Scientist: The target is an IDEAL domain-containing protein from Cohnella: MNRYEKRIDGLRAVEVLCYSVCLHLLIEEQRANLAAKAALIDLYADERFWELEGRDRECRVRQLAVSRSIQAMQNR

The starting binder is a nanobody: QVQLVETGGGLVQPGGSLRLSCTASGFSFSFFDMNWVRQAPGKGLEWLSSIGVILGFITYADSVKGRFTISRDNAKNTLYLQMNSLQPDDTAVYFCARGKLLATIGGFDYWGQGTQVTVSS

The predicted pose of the binder on its target:
């Protein structure tokens, strides 16, 4: 499995967590889905995320999901 | 060897429907965004729709929104395009194309041979 495929697997492993954070903050499913996608794309490019494991990795996911959800609130 | 093979094209009357299939082989289908692109006679490539690998994201060009539906079956390595309410302007060769996350038309690395769709009375 190449680097690209490993990263896609890594994002799939956290997509429910990411979406759940966005949904909690944004309430509306369409907005939460868009924010979560943006956060997962941010995570793909975040070299620090790929060096993290366990709780530290989950903390990074929550940080980016919150960041994108806040941006969505501000761009209403 | 990466291979994409489109089928399901043909002649259809205006207002009709067609379902295109794209069978993929030689790569891990479920890890790649998949796309439909068409080329009308004498024209450039027109991106139509993408179906993504994360969160199940689907996007459409405005020209086909509401009429075309993209879907995929990762167990069968197959991409689909359901085309409804077809009009003569939809006449084109339809291609499936493989993309990576956030790929655009210039970033699609593998293409099928295309399947002809002709909408005529």
């Amino acid at each position: 499995m190449n680097r690209y495929e490993k990263r896609i697997d890594g994002l799939r492993a956290v997509e429910v967590l990411c979406y759940s954070v966005c949904l909690h903050l944004l309430i509306e499913e369409q907005r939460a889905n868009l924010a979560a996608k943006a956060a997962l794309i941010d995570l793909y490019a975040d070299e620090r995320f790929w060096e993290l494991e366990g709780r530290d990795r989950e903390c990074r996911v929550r940080q980016l999901a919150v960041s994108r959800s806040i941006q969505a609130m501000q761009n209403r | 060897q990466v291979q994409l093979v489109e089928t399901g094209g043909g002649l259809v009357q205006p207002g009709g429907s067609l379902r295109l299939s794209c069978t993929a082989s030689g790569f891990s289908f479920s890890f790649f965004d998949m796309n439909w692109v068409r080329q009308a006679p004498g024209k450039g490539l027109e991106w139509l729709s993408s179906i993504g690998v994360i969160l199940g994201f689907i996007t459409y060009a405005d020209s086909v929104k509401g009429r075309f539906t993209i879907s995929r079956d990762n167990a069968k390595n197959t991409l689909y395009l359901q085309m409804n309410s077809l009009q003569p302007d939809d006449t084109a060769v339809y291609f499936c194309a493989r993309g990576k996350l956030l790929a655009t038309i210039g970033g699609f690395d593998y293409w099928g041979q295309g399947t002809q769709v002709t909408v005529s009375s």

Numbering each chain sequentially, where do they meet?

Colleague: On a mostly helical site. The binder's CDR1 lies against target Y4, E5, I8 and D9. CDR2 forms backbone hydrogen bonds with target R12 and E15 and covers K37 and L40, while CDR3 meets target Y4, I41 and Y44. All structures and outcomes here are computed, and none is confirmed by experiment.

Scientist: Take the start as the reference, our running best. What does F31Y do in CDR1?

Colleague: It is expected to enhance affinity, and this design becomes the reference. The ring still rests against target E5, I8 and D9, though it leaves M1. Its new hydroxyl hydrogen-bonds to D9, which plausibly explains the gain.

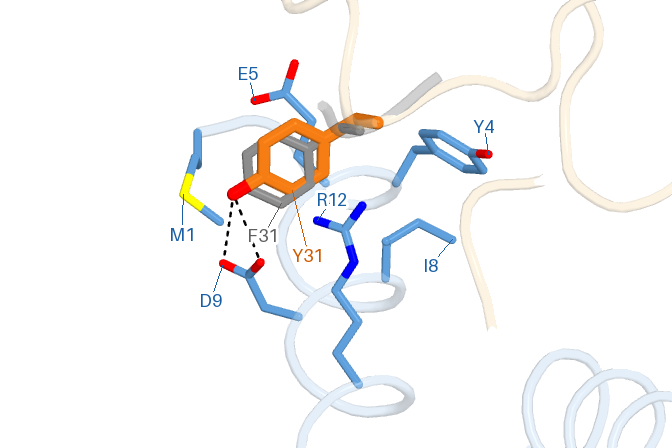
F31Y near target E5, I8 and D9, with the old side chain gray, the new one orange and target residues blue. Only one of the repeated predictions is pictured each time, with dashes for its possible hydrogen bonds; the text counts only contacts that most of the models share.

Scientist: And L101N, in CDR3?

Colleague: It is predicted to be harmless, with no gain, so leucine stays. Leucine touches target I41 and Y44 and makes a backbone hydrogen bond to Y4, which asparagine only grazes. Binder L102 and A103 pick up target Y44 and I41 respectively, perhaps compensating.

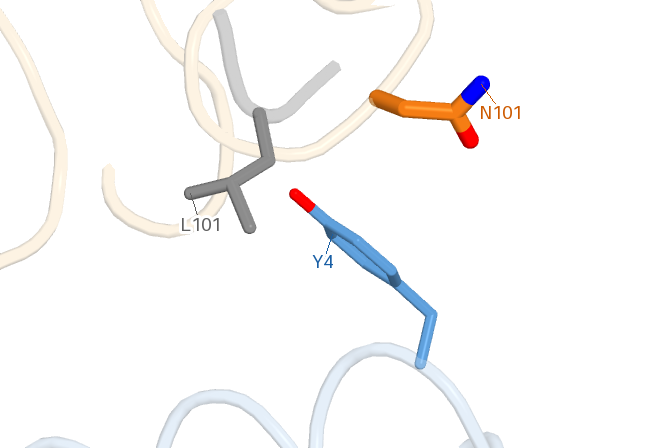
L101N beside target Y4, with the old binder laid onto the new pose.

Scientist: What about L102I, next door?

Colleague: The calculation is indifferent, and the reference stands. Isoleucine keeps target I41 but loses K37, suggesting that this position need not reach the lysine.

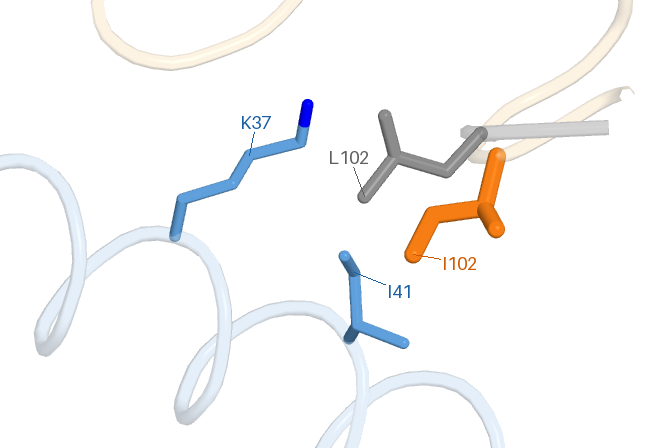
L102I with target K37 and I41.

Scientist: Back in CDR1, how does Y31K fare?

Colleague: It is predicted to diminish binding. Lysine keeps target E5 and I8 and forms a salt bridge with D9. That charge pair apparently cannot replace a rigid ring that both lies against D9 and hydrogen-bonds to it.

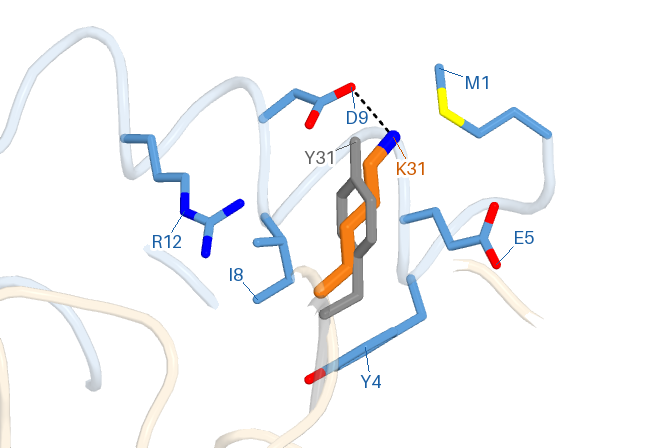
Y31K with target E5, I8 and D9.

Scientist: And Y31Q?

Colleague: The calculation strongly disfavors it. Losing the ring's fit against target E5, I8 and D9 may be responsible, but this binder cannot be placed reliably, so its contacts are uncertain.

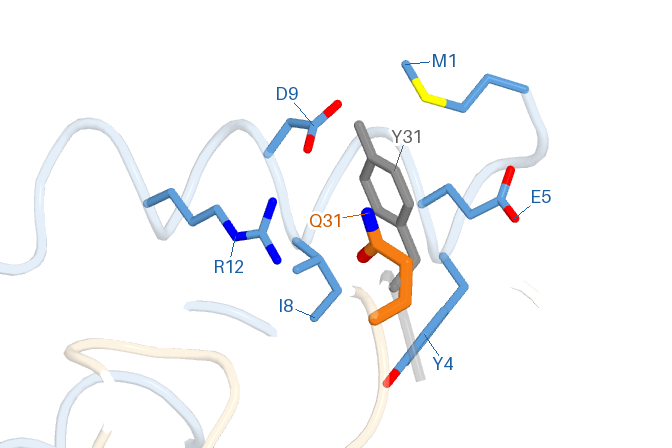
Y31Q with target E5, I8 and D9.

Scientist: What happens with L55S in CDR2?

Colleague: It is expected to reduce affinity sharply. Leucine nestles among target E15, A36, K37 and L40, with a backbone hydrogen bond to E15. Small, polar serine merely brushes E15, probably leaving a nonpolar patch uncovered.

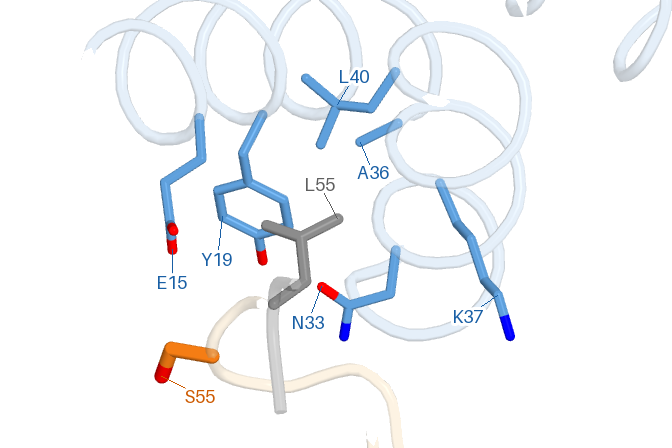
L55S with target E15, A36, K37 and L40.

Scientist: And I54M beside it?

Colleague: That substitution is predicted to be harmful. Isoleucine touches target L40, while methionine also reaches L11, R12 and E15. However, binder L55 loses target A36, K37 and L40, so the longer side chain may gain contacts at its neighbor's expense.

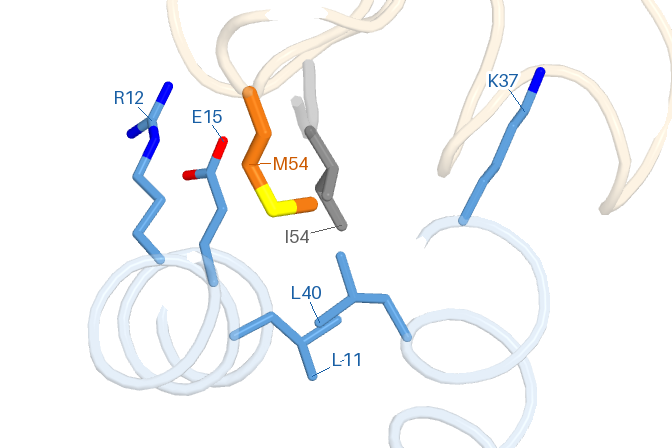
I54M with target L11, R12, E15 and L40.

Scientist: How about F32Y in CDR1?

Colleague: It is predicted to boost binding, and joins F31Y in the reference. Phenylalanine touches only target Y4. Tyrosine keeps that contact, leans on E5 and hydrogen-bonds to N2 and E5, so its hydroxyl seems well suited to this polar edge of the site.

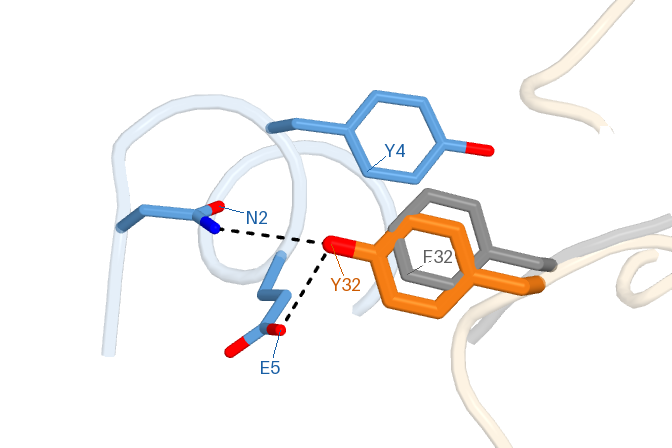
F32Y with target N2, Y4 and E5.

Scientist: What does V53R do in CDR2?

Colleague: A large reduction in affinity is expected. The backbone hydrogen bond to target R12 survives, but valine's nonpolar contact with I8 disappears. A long, positive side chain may also sit poorly so near the target's arginine.

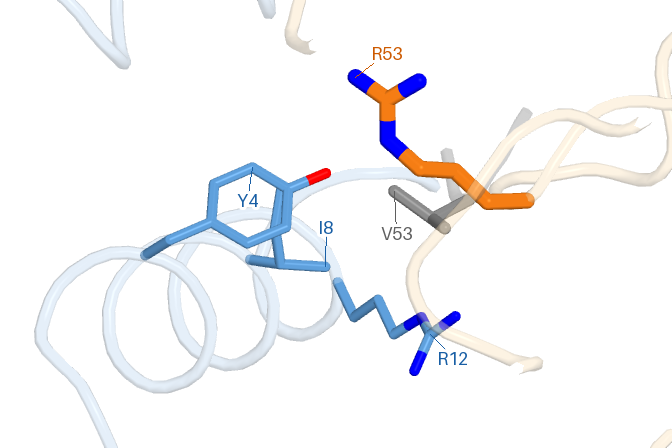
V53R with target Y4, I8 and R12.

Scientist: And K100T in CDR3?

Colleague: Predicted binding is about the same, so lysine stays. Either residue rests against target Y4, which suggests that neither length nor positive charge is essential here.

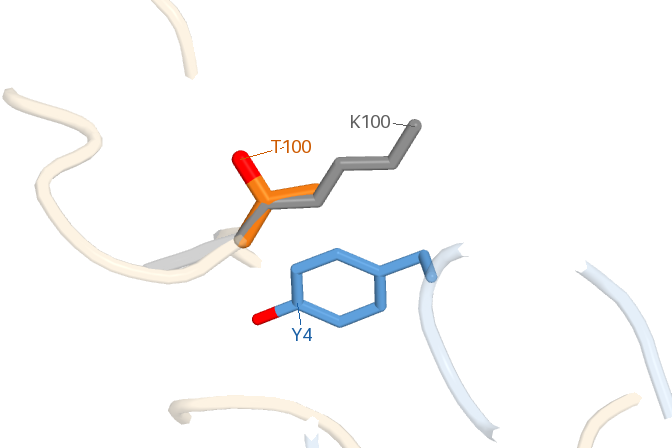
K100T with target Y4.

Scientist: Returning to CDR2, what about L55G?

Colleague: It is predicted to be very harmful. Glycine retains the backbone hydrogen bond to target E15 but has no side chain to cover A36, K37 and L40. Together with the serine design, this points to leucine's nonpolar bulk as what matters.

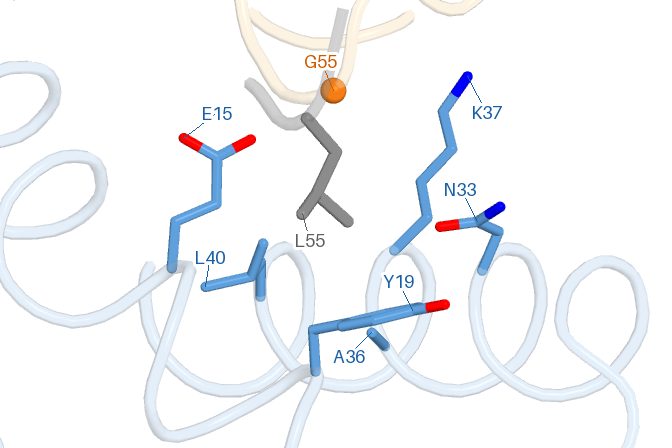
L55G with target E15, A36, K37 and L40.

Scientist: How does Y31A compare with the reference?

Colleague: It is predicted to diminish binding greatly. Alanine still touches target E5 and I8 and gains a backbone hydrogen bond to Y4, but loses M1 and D9. A methyl group seems too small to span the surface that tyrosine covers.

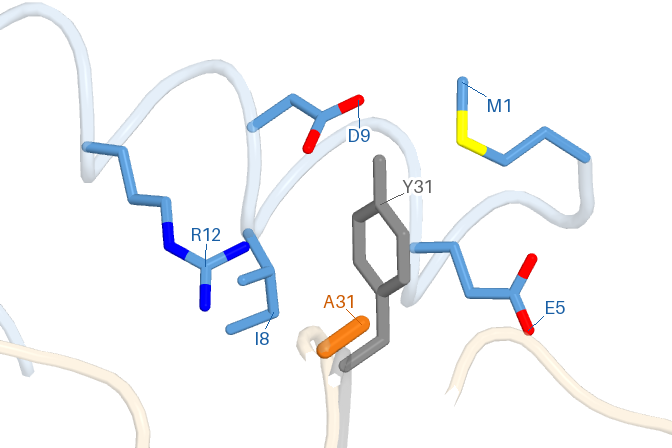
Y31A with target M1, E5, I8 and D9.

Scientist: What of L102D in CDR3?

Colleague: The calculation favors it, and it enters the reference alongside both tyrosines. Aspartate touches target I41 just as leucine does, so its own contacts do not explain the gain. Binder I105 now meets target Y4 and Y44, hinting that the loop settles differently.

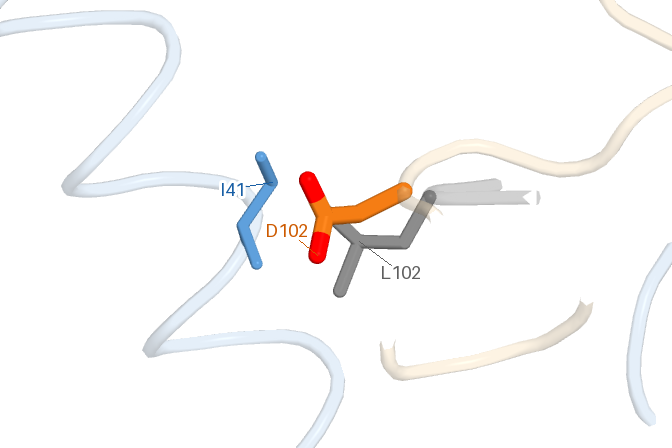
L102D with target I41.

Scientist: And L101F on that design?

Colleague: It is expected to reduce affinity. Leucine here touches target Y4, K37, I41 and Y44, and phenylalanine adds I8, L11 and L40. Yet binder I105 loses target Y4 and Y44, so the ring may crowd the loop out of position.

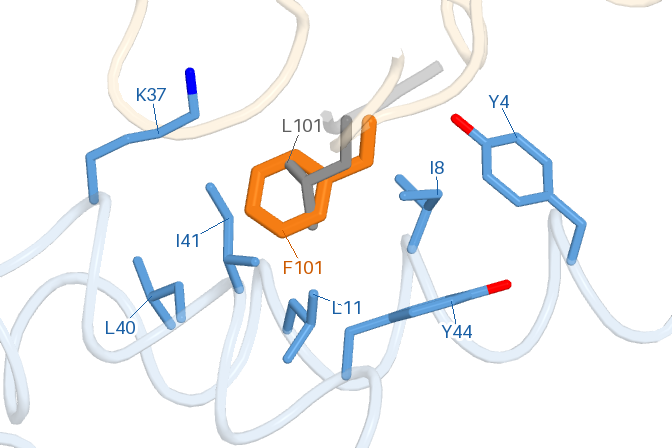
L101F with target Y4, I8, L11, L40, I41 and Y44.

Scientist: What does F57L do in CDR2?

Colleague: It is predicted to be neutral, and the reference keeps phenylalanine. Leucine holds target K37 but gives up N33 and L34. Binder I105 again loses target Y4 and Y44, this time without evident cost, which cautions against explaining other outcomes by I105 alone.

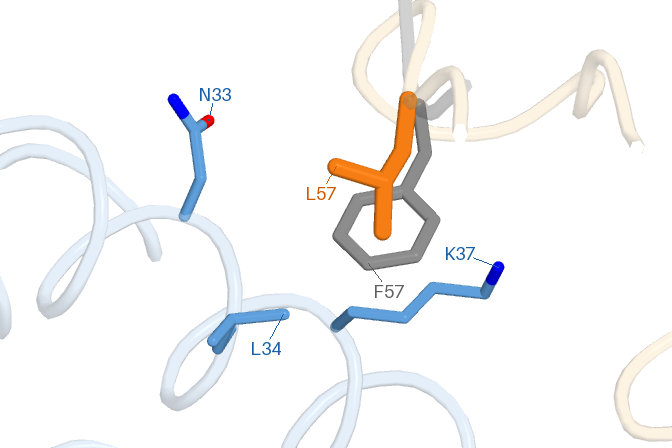
F57L with target N33, L34 and K37.

Scientist: And L101G in CDR3?

Colleague: This design is heavily disfavored by the calculation. Of leucine's contacts, only a faint touch on target Y4 remains, and binder D102 and I105 lose their hold too. Glycine may both leave a gap and make the loop too flexible.

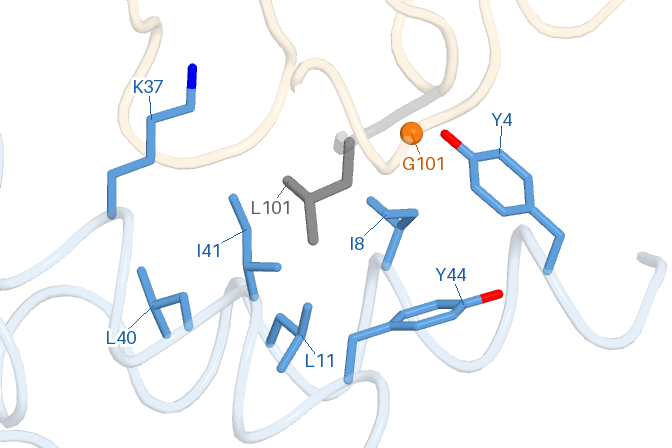
L101G with target Y4, K37, I41 and Y44.

Scientist: How about I54S in CDR2?

Colleague: Affinity is expected to fall steeply. Serine trades isoleucine's contacts with target K37 and L40 for a hydrogen bond to E15. Binder V53 and L55 lose their backbone hydrogen bonds to the target, and a new salt bridge from binder D33 to target K37 apparently cannot compensate.

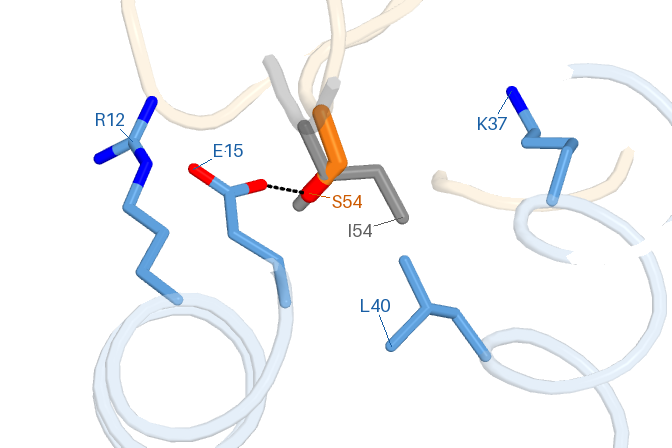
I54S with target R12, E15, K37 and L40.

Scientist: What about S28N in CDR1?

Colleague: The calculation shows no real preference, so serine stays. Serine hardly reaches target E5, whereas asparagine lies against it and forms a hydrogen bond. That bond may only repay the cost of displacing water.

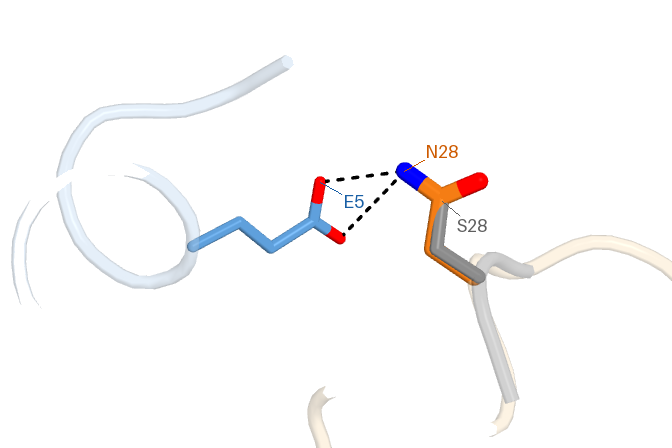
S28N with target E5.

Scientist: And L101Y in CDR3?

Colleague: It is predicted to diminish binding severely. Tyrosine adds target I8, L11 and L40 and a hydrogen bond to the I41 backbone, but loses K37, while binder I105 leaves target Y4. As with phenylalanine, the ring may be too bulky, and burying a hydroxyl could add to the cost.

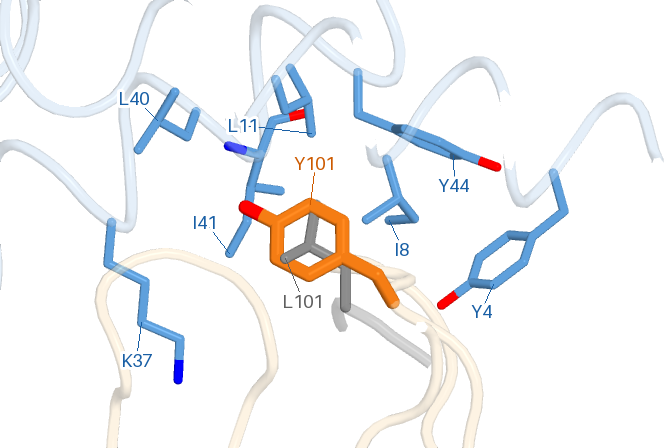
L101Y with target Y4, I8, L11, K37, L40 and I41.

Scientist: Which design ranks best overall?

Colleague: The one carrying F31Y, F32Y and L102D, which the calculation favors far above the start: QVQLVETGGGLVQPGGSLRLSCTASGFSFSYYDMNWVRQAPGKGLEWLSSIGVILGFITYADSVKGRFTISRDNAKNTLYLQMNSLQPDDTAVYFCARGKLDATIGGFDYWGQGTQVTVSS

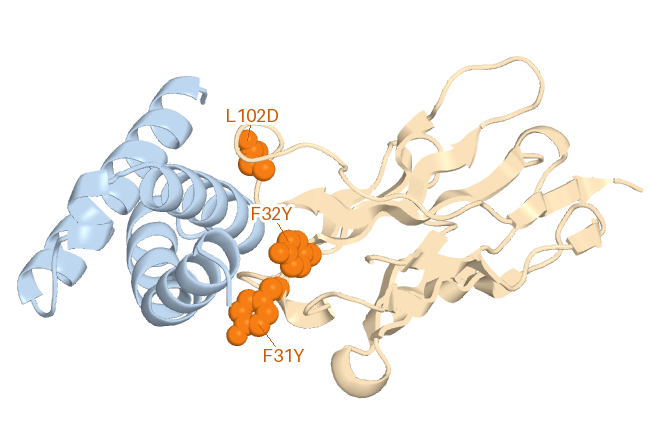
The whole final complex, with the target pale blue, the binder pale orange and the side chains that differ from the start as orange spheres.

Scientist: So what does this target want from a binder?

Colleague: In CDR1, the predictions favor tyrosines at 31 and 32, combining ring contacts with hydrogen bonds to target D9, N2 and E5. In CDR2, they favor branched, nonpolar V53, I54 and L55, which cover target I8, A36, K37 and L40 while the backbone bonds to R12 and E15. In CDR3, they favor aspartate at 102 and a medium-sized side chain at 101, where leucine and asparagine fare alike. Binder positions 28, 57 and 100 tolerate the substitutions tried.

The predictions argue against lysine, glutamine or alanine at 31, arginine at 53, methionine or serine at 54, serine or glycine at 55, and glycine or an aromatic ring at 101. Extra contacts alone are a poor guide, especially when neighboring residues lose theirs.